The target was a YqcC-like domain-containing protein from Gammaproteobacteria: MSTKHQQLPLLLNALTTALRASNLWQIEQPSTSALASRQPFCIDTLSFAQWLQFIFIEKMQEMLKKNLALPTQISLCPMAEEAFKEKGNTAAELINVIADIDELLSGKREQHLYVR

The starting design was a 76-residue minibinder: SKIDFEKLSPEELRRIIDEALDEMEDRAKEIEVMERLADLIGMFYFKPAKTKEELIKLAEEIQDLYEEVYGEEIFQ

Backbone model:
Amino acid sequence: MSTKHQQLPLLLNALTTALRASNLWQIEQPSTSALASRQPFCIDTLSFAQWLQFIFIEKMQEMLKKNLALPTQISLCPMAEEAFKEKGNTAAELINVIADIDELLSGKREQHLYVR
Amino acid sequence: SKIDFEKLSPEELRRIIDEALDEMEDRAKEIEVMERLADLIGMFYFKPAKTKEELIKLAEEIQDLYEEVYGEEIFQ
Repeated sequence: MSTKHQQLPLLLNALTTALRASNLWQIEQPSTSALASRQPFCIDTLSFAQWLQFIFIEKMQEMLKKNLALPTQISLCPMAEEAFKEKGNTAAELINVIADIDELLSGKREQHLYVR
Repeated sequence: SKIDFEKLSPEELRRIIDEALDEMEDRAKEIEVMERLADLIGMFYFKPAKTKEELIKLAEEIQDLYEEVYGEEIFQ
């Protein structure tokens, strides 16, 4: 079991907690057609927070459950900083957790806001 | 014969890449293939939007991997 497979579950839990703390976690699932978007980040049908909750977390948990290889090509933080820019300091933990995920998987941290 | 990616729009490139990655995810069984596929998935879905030139490069990498593994052309 790699370090990535051991640590990613903890970061996905932290991401869920941060989305809830930022009031971005929603109970209602988006439509099947919205979830089936072929655009990067489902940018035409979902908010970035919805993409995180309903696409990204679900896909990562599936890969962990199946003990599959995890991607090393990932850069979520630029999208997160743009998507959450109006949240101000209430999104600081959320942005840091997303940057932690980028760093764990890719070895890179492209973060400019709220750097710890 | 091989498809000419230069003649496709960015939207068409995104469509064929998305469809190709879906097919490979269903078909791939070997650990090394799944590792290379996971990185291609990350490059396409988990990074900021790509220029047309970057999409062509990604489509070429997918085509090369598919042909290497299965001996077939994935793009028609």

The site comprised a target loop from Arg38 to Phe41, a second from Leu68 to Ser75, and helical residues including Trp51, Phe56, Lys59 and Met60. All structures and outcomes described here came from computation rather than assay. Each variant was built on, and compared with, the best design so far, called the incumbent.

## D18S and M34Q

The D18S, M34Q variant was predicted to bind more tightly than the starting design and became the incumbent. Serine in the first helix gave up the aspartate's salt bridge to target Arg38, although binder Arg14 now lay against that residue. Position 34, in the second helix, still only grazed target Leu68 and Ala69. Neither change could be credited alone.

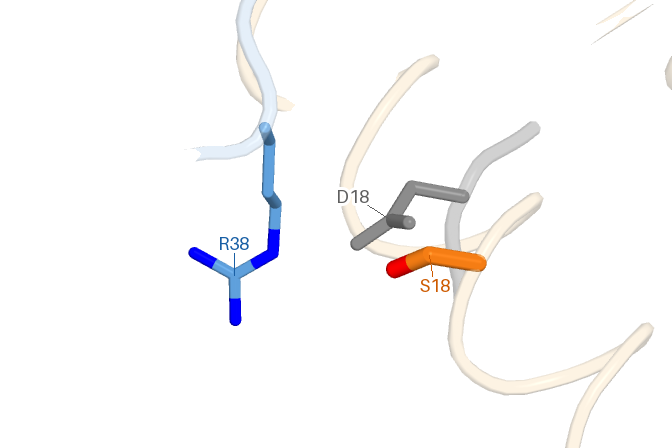
D18S beside target Arg38, with the old side chain gray, the new one orange and target residues blue. Each close-up shows one of several predicted models, with close polar atoms joined by dashes; some don't hold up in repeat predictions, and the text doesn't count them.

## F5L, Q34F, M43D and A49G

Under F5L, Q34F, M43D and A49G, the modelled interface became weaker. Phe34 gained packing against target Leu68, Asp43 still met target Gln73, and position 5 remained outside the interface. However, Gly49 largely relinquished target Pro40, and binder Arg14 left target Arg38. These losses may have outweighed the new aromatic contact.

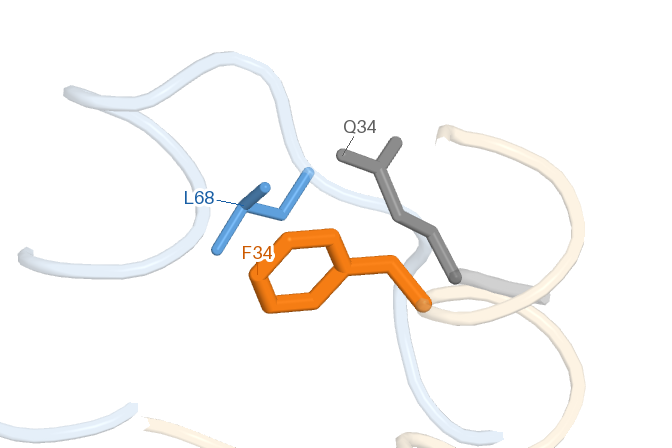
Q34F beside target Leu68.

## G42N

The G42N form performed far worse than the incumbent in the prediction. Gly42, in the second helix, had lightly touched target Pro71 and Gln73; with asparagine, no reliable bound arrangement emerged. The helix probably approached the target too closely here to accommodate that side chain.

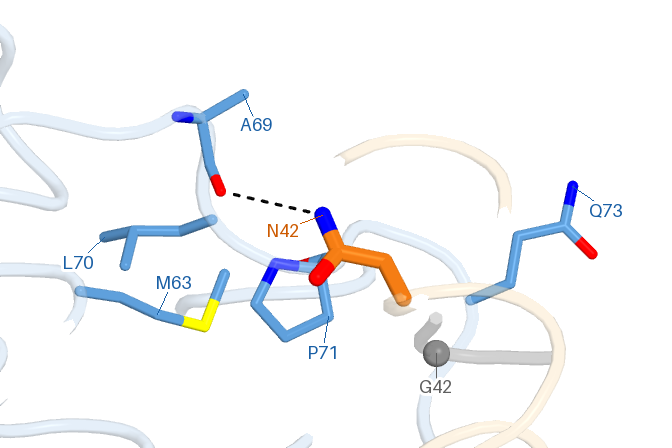
G42N with target Met63, Ala69, Leu70, Pro71 and Gln73.

## R15D and F46M

Together, R15D and F46M were a downgrade to predicted binding. Asp15 formed a salt bridge with target Arg38, which binder Arg14 no longer contacted. In the binder's loop, Met46 retained the phenylalanine's target partners: Trp51, Phe56, Met60, Pro71 and Ile74. A flexible chain may have filled this hydrophobic pocket less well than a ring, though the change was not tested alone.

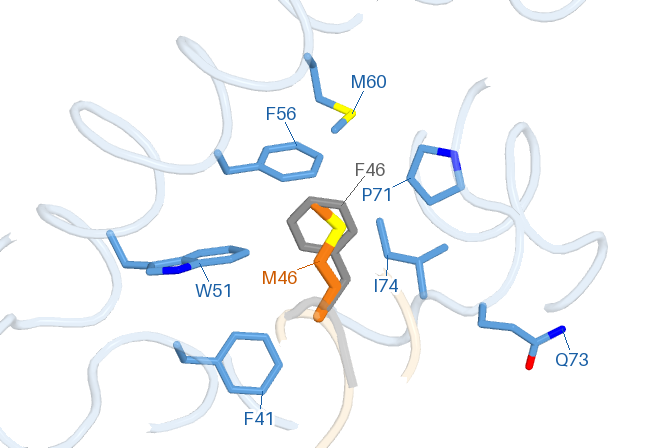
F46M among target residues including Trp51, Phe56, Met60 and Ile74.

## K47F

The K47F change seemed to hurt computed binding severely. This loop lysine had hydrogen-bonded to target Gln73 while lying along Ile74. Phenylalanine touched both, and target Ser75 too, but offered neither a hydrogen bond nor a charge, suggesting that packing alone was insufficient here.

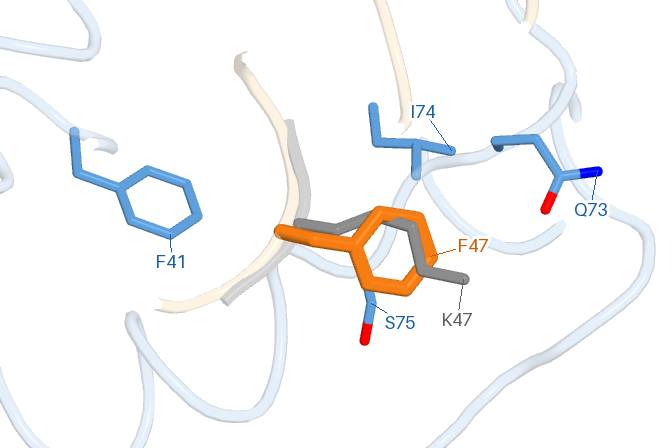
K47F with target Phe41, Gln73, Ile74 and Ser75.

## F46Y

The F46Y variant was predicted to bind more tightly and replaced the incumbent. Tyrosine preserved the pocket contacts and the backbone hydrogen bond to target Ser75, while binder Arg14 traded packing on target Arg38 for a hydrogen bond to Gln39. The added hydroxyl had no evident partner, so the contacts did not fully explain the gain.

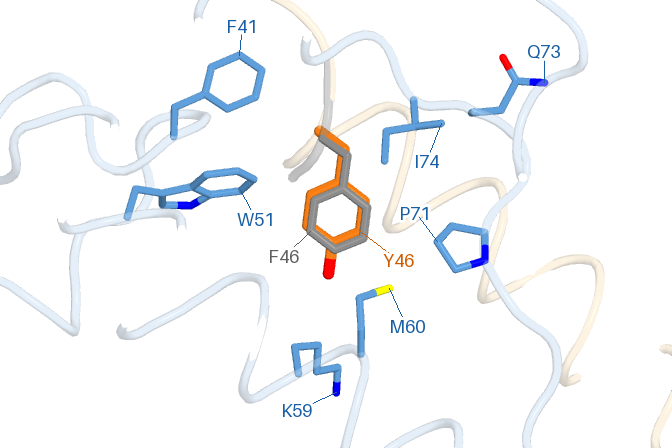
F46Y among target residues including Trp51, Lys59, Met60 and Ile74.

## R14Q and M43I

Under R14Q and M43I, the modelled interface was essentially unchanged in strength, and the incumbent stood. Gln14 lost the hydrogen bond to target Gln39 and most contact with Pro40, but binder Phe44 settled against that proline, perhaps compensating. Ile43 rested on target Gln73 as methionine had.

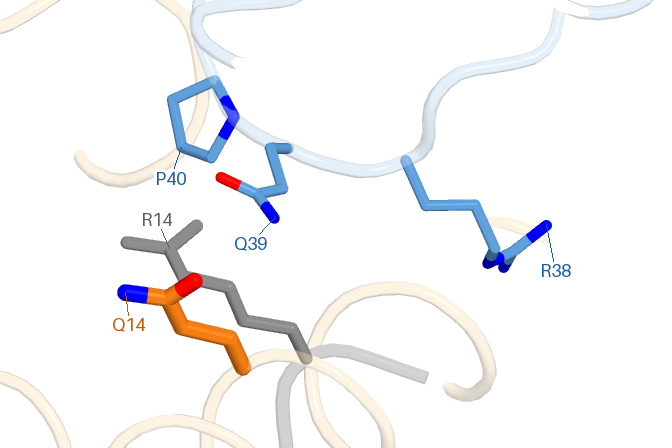
R14Q with target Arg38, Gln39 and Pro40.

## R14E and S18E

The R14E, S18E form performed worse in the prediction. Glu18 made a salt bridge to target Arg38, to which the incumbent's serine had hydrogen-bonded. Meanwhile, Glu14 lost the arginine's hold on target Gln39 and Pro40, and binder Lys47 lost its hydrogen bond to target Gln73. Again, pairing an acid with Arg38 did not guarantee improvement.

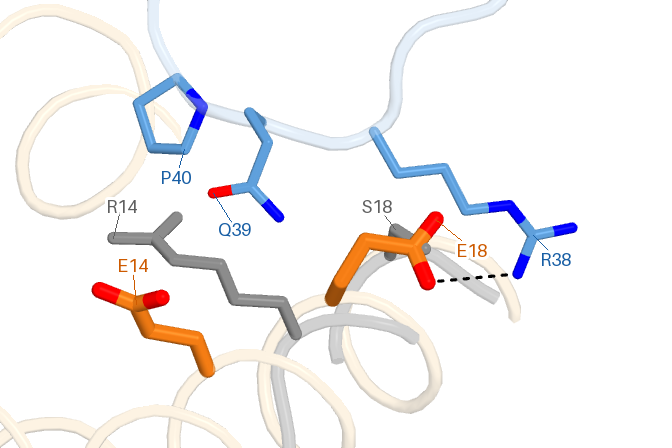
R14E and S18E with target Arg38, Gln39 and Pro40.

## Y46R

Y46R was a large downgrade to predicted binding. The tyrosine had been seated among target Trp51, Phe56, Met60, Pro71 and Ile74, whereas the arginine variant could not be placed with confidence. Burying a charge among these nonpolar side chains was probably too costly.

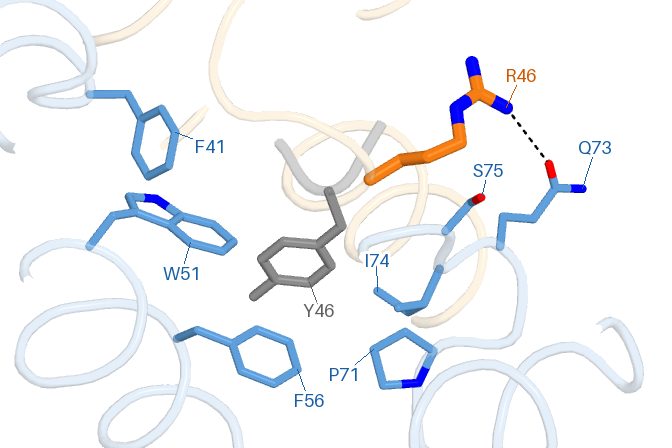
Y46R among target residues including Trp51, Phe56, Pro71 and Ile74.

## K47S

The K47S change seemed to weaken computed binding. Serine only brushed the surrounding target residues, losing both the hydrogen bond to Gln73 and the packing along Gln73 and Ile74. Although polar, it was apparently too short to stand in for lysine.

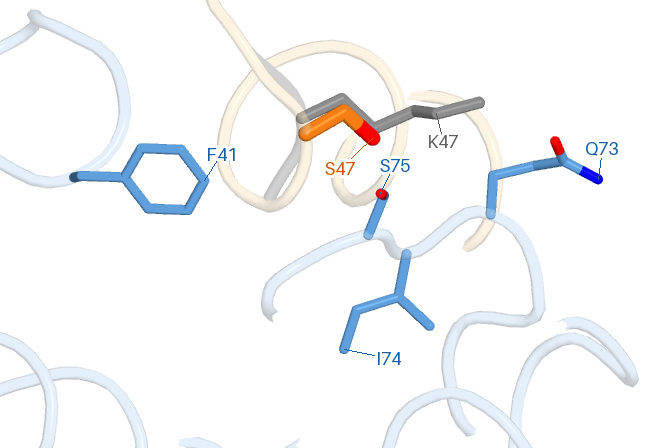
K47S with target Phe41, Gln73, Ile74 and Ser75.

## R14K and K47R

The R14K, K47R variant was predicted to bind about as tightly as the incumbent, which was retained. Lys14 loosened contact with target Gln39 and Pro40, while binder Phe44 gained packing on Pro40. Arg47 lay along target Gln73, Ile74 and Ser75 without lysine's hydrogen bond, hinting that length and positive charge mattered more than that particular bond.

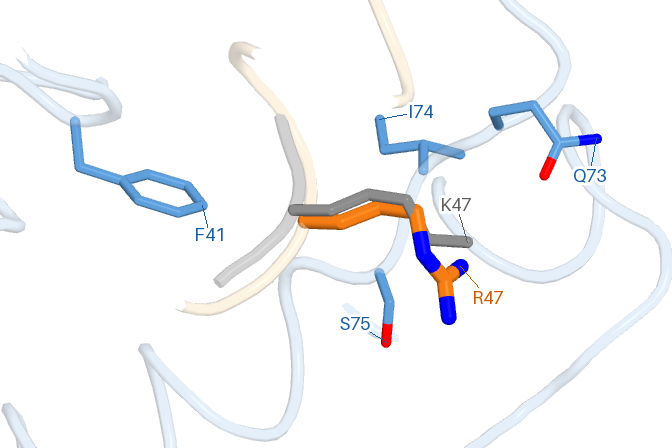
K47R with target Phe41, Gln73, Ile74 and Ser75.

## Y45L

Under Y45L, the modelled interface became much weaker. Tyr45, ending the second helix, had lightly touched target Arg38, Pro40, Phe41 and Trp51. Leucine instead pressed against target Trp51 and Lys59, and the binder shifted. New salt bridges formed, but binder Ser18 left target Arg38 and binder Asp39 lost its bond to the target's Thr72 backbone. The tyrosine may therefore have set the binder's orientation.

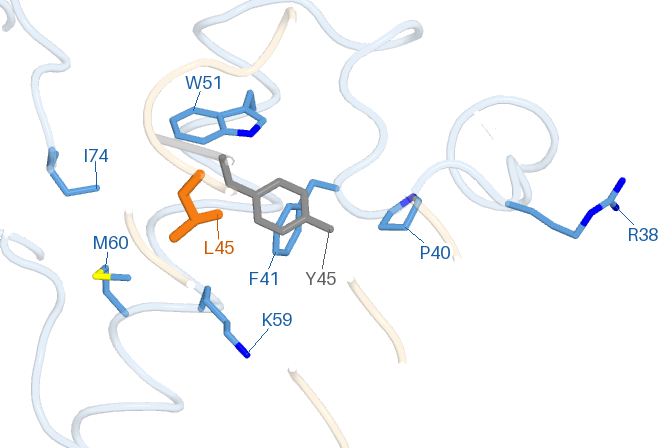
Y45L among target residues including Arg38, Phe41, Trp51 and Lys59.

## G42S and P48K

The G42S, P48K form performed far worse in the prediction, yielding no dependable complex. Pro48 had sat in the binder's loop near target Pro40, Phe41 and Ser75. Crowding at position 42 would agree with the asparagine result, but losing the proline's rigidity could also have contributed.

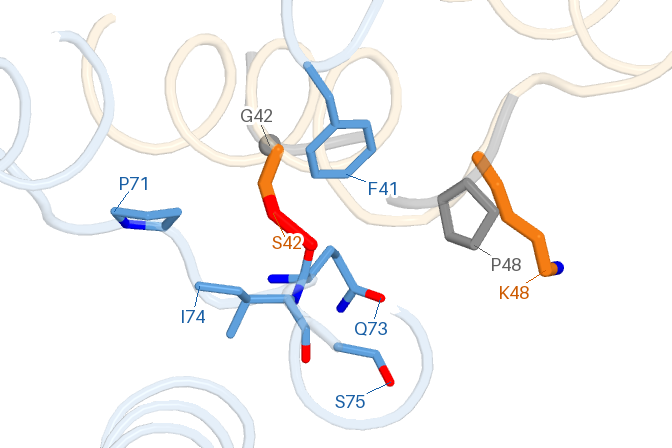
G42S and P48K with target Phe41, Pro71, Gln73, Ile74 and Ser75.

## R15K and K47G

R15K with K47G was a large downgrade to predicted binding. Lys15 preserved the packing against target Arg38, whereas Gly47 lost the hydrogen bond to target Gln73 and the contact with Ile74. Given the serine result, removal of the side chain at 47 was the likelier cause.

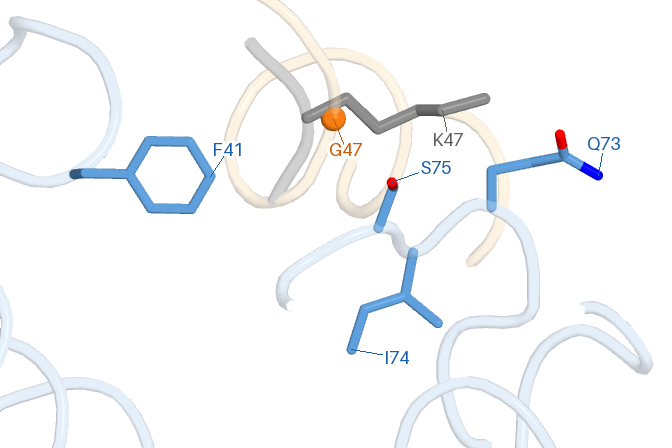
K47G with target Phe41, Gln73, Ile74 and Ser75.

## E35L

The E35L change seemed to damage computed binding badly, leaving the binder's placement uncertain. Glu35, in the second helix, had simply rested against target Ala69. That contact did not explain so large an effect, though a charged residue may have suited this position better than a branched hydrophobic one.

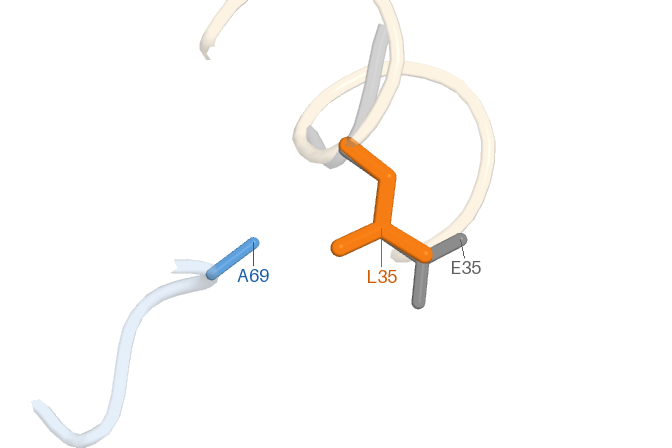
E35L beside target Ala69, with the variant laid onto the earlier design's pose.

## R15A, D39E, G42A and Y46R

The variant combining R15A, D39E, G42A and Y46R was predicted to bind far less tightly, and no convincing complex formed. Arg15 had contacted target Arg38, and Asp39 had hydrogen-bonded to both the backbone and side chain of target Thr72. Since Y46R alone had been similarly disruptive, the other changes could not be judged.

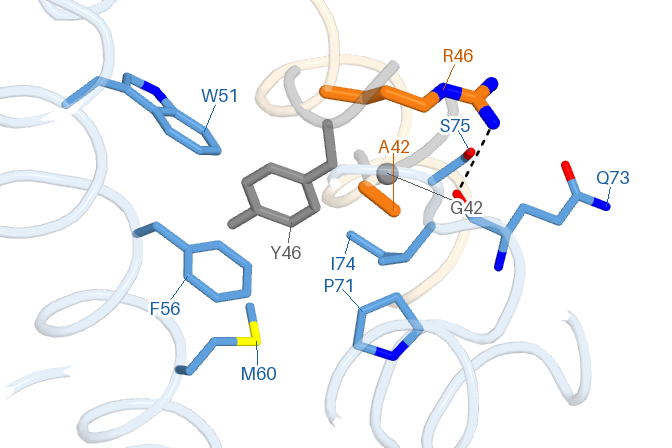
Y46R and G42A among target residues including Trp51, Phe56, Pro71 and Gln73.

## E19K and A38S

Under E19K and A38S, the modelled interface weakened. Reversing the charge at 19 removed a salt bridge to target Arg38. In the second helix, serine exchanged alanine's packing on target Ala69 for glancing contacts with a largely nonpolar patch. Either loss could have been responsible.

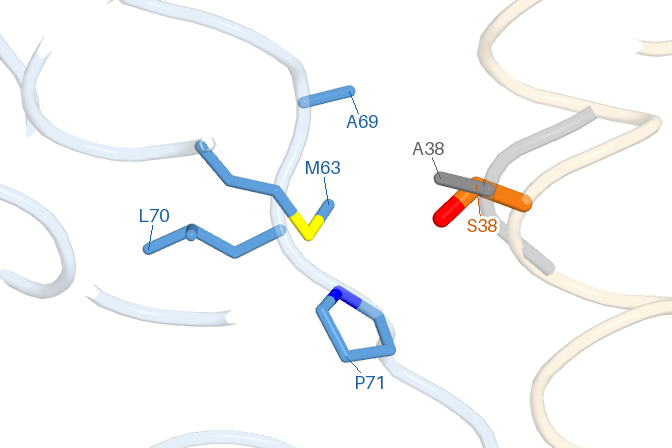
A38S with target Met63, Ala69, Leu70 and Pro71.

## E11S, R14Q, M43I and F44I

The form carrying E11S, R14Q, M43I and F44I performed better in the prediction and became the incumbent. Gln14 now hydrogen-bonded to the backbone of target Arg38, although binder Ser18 lost its bond to that residue. Ile43 stayed on target Gln73, Ile44 skimmed target Pro40, and Ser11 made no lasting contact. Because R14Q with M43I had been neutral, the gain presumably required E11S, F44I or both.

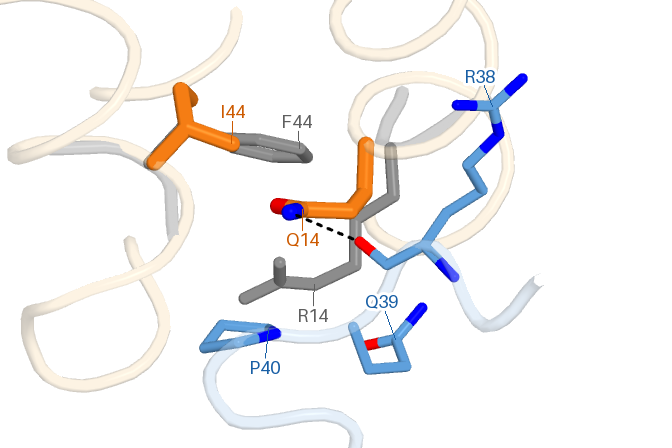
R14Q and F44I with target Arg38, Gln39 and Pro40.

## I31P and F75Y

I31P with F75Y was an upgrade to predicted binding, and both changes were kept. Neither position contacted the target steadily before or after, but binder Ala38 gained packing against target Pro71. The effect was probably indirect, perhaps a proline-induced adjustment of the second helix, though neither change was isolated.

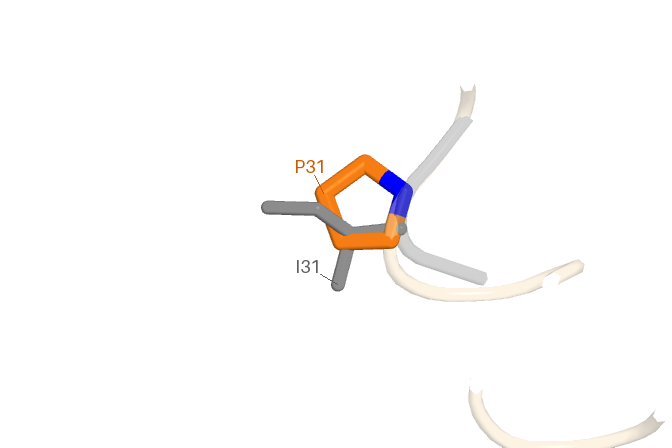
I31P, with no target residue close enough to be drawn.

## The resulting design

This last variant was the best overall, with a confidently modelled interface and far better predicted binding than the start. It carried E11S, R14Q, D18S, I31P, M34Q, M43I, F44I, F46Y and F75Y.

Its sequence was: SKIDFEKLSPSELQRIISEALDEMEDRAKEPEVQERLADLIGIIYYKPAKTKEELIKLAEEIQDLYEEVYGEEIYQ

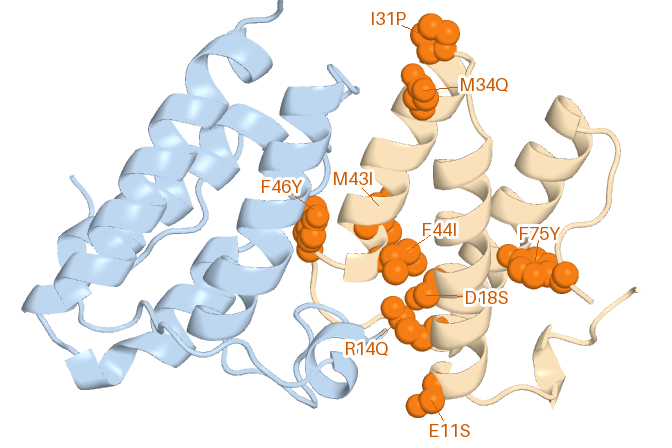
The final complex, with the target pale blue, the binder pale orange and side chains differing from the start as orange spheres.

The predictions favored an aromatic residue at binder position 46, tyrosine above phenylalanine, filling the target's pocket of Trp51, Phe56, Met60, Pro71 and Ile74 while its backbone bonded to Ser75. Around it, they favored Tyr45, whose backbone bonded to target Phe41, a long basic side chain at 47 along target Gln73 and Ile74, and glycine at 42.

Elsewhere in the preferred model, the binder's small Ala38 fitted against target Ala69 to Pro71, Glu35 rested on target Ala69, and Asp39 hydrogen-bonded to target Thr72. The first helix offered polar partners: Gln14, Ser18 and Asp22 for target Arg38, and Glu25 for target Lys59.

The predictions argued against arginine in the pocket, added bulk at 42, leucine at 35 or 45, and short or aromatic residues at 47. Extra salt bridges and hydrophobic contacts were no reliable guide to improvement; the favored designs kept the aromatic anchor and its neighbors in place.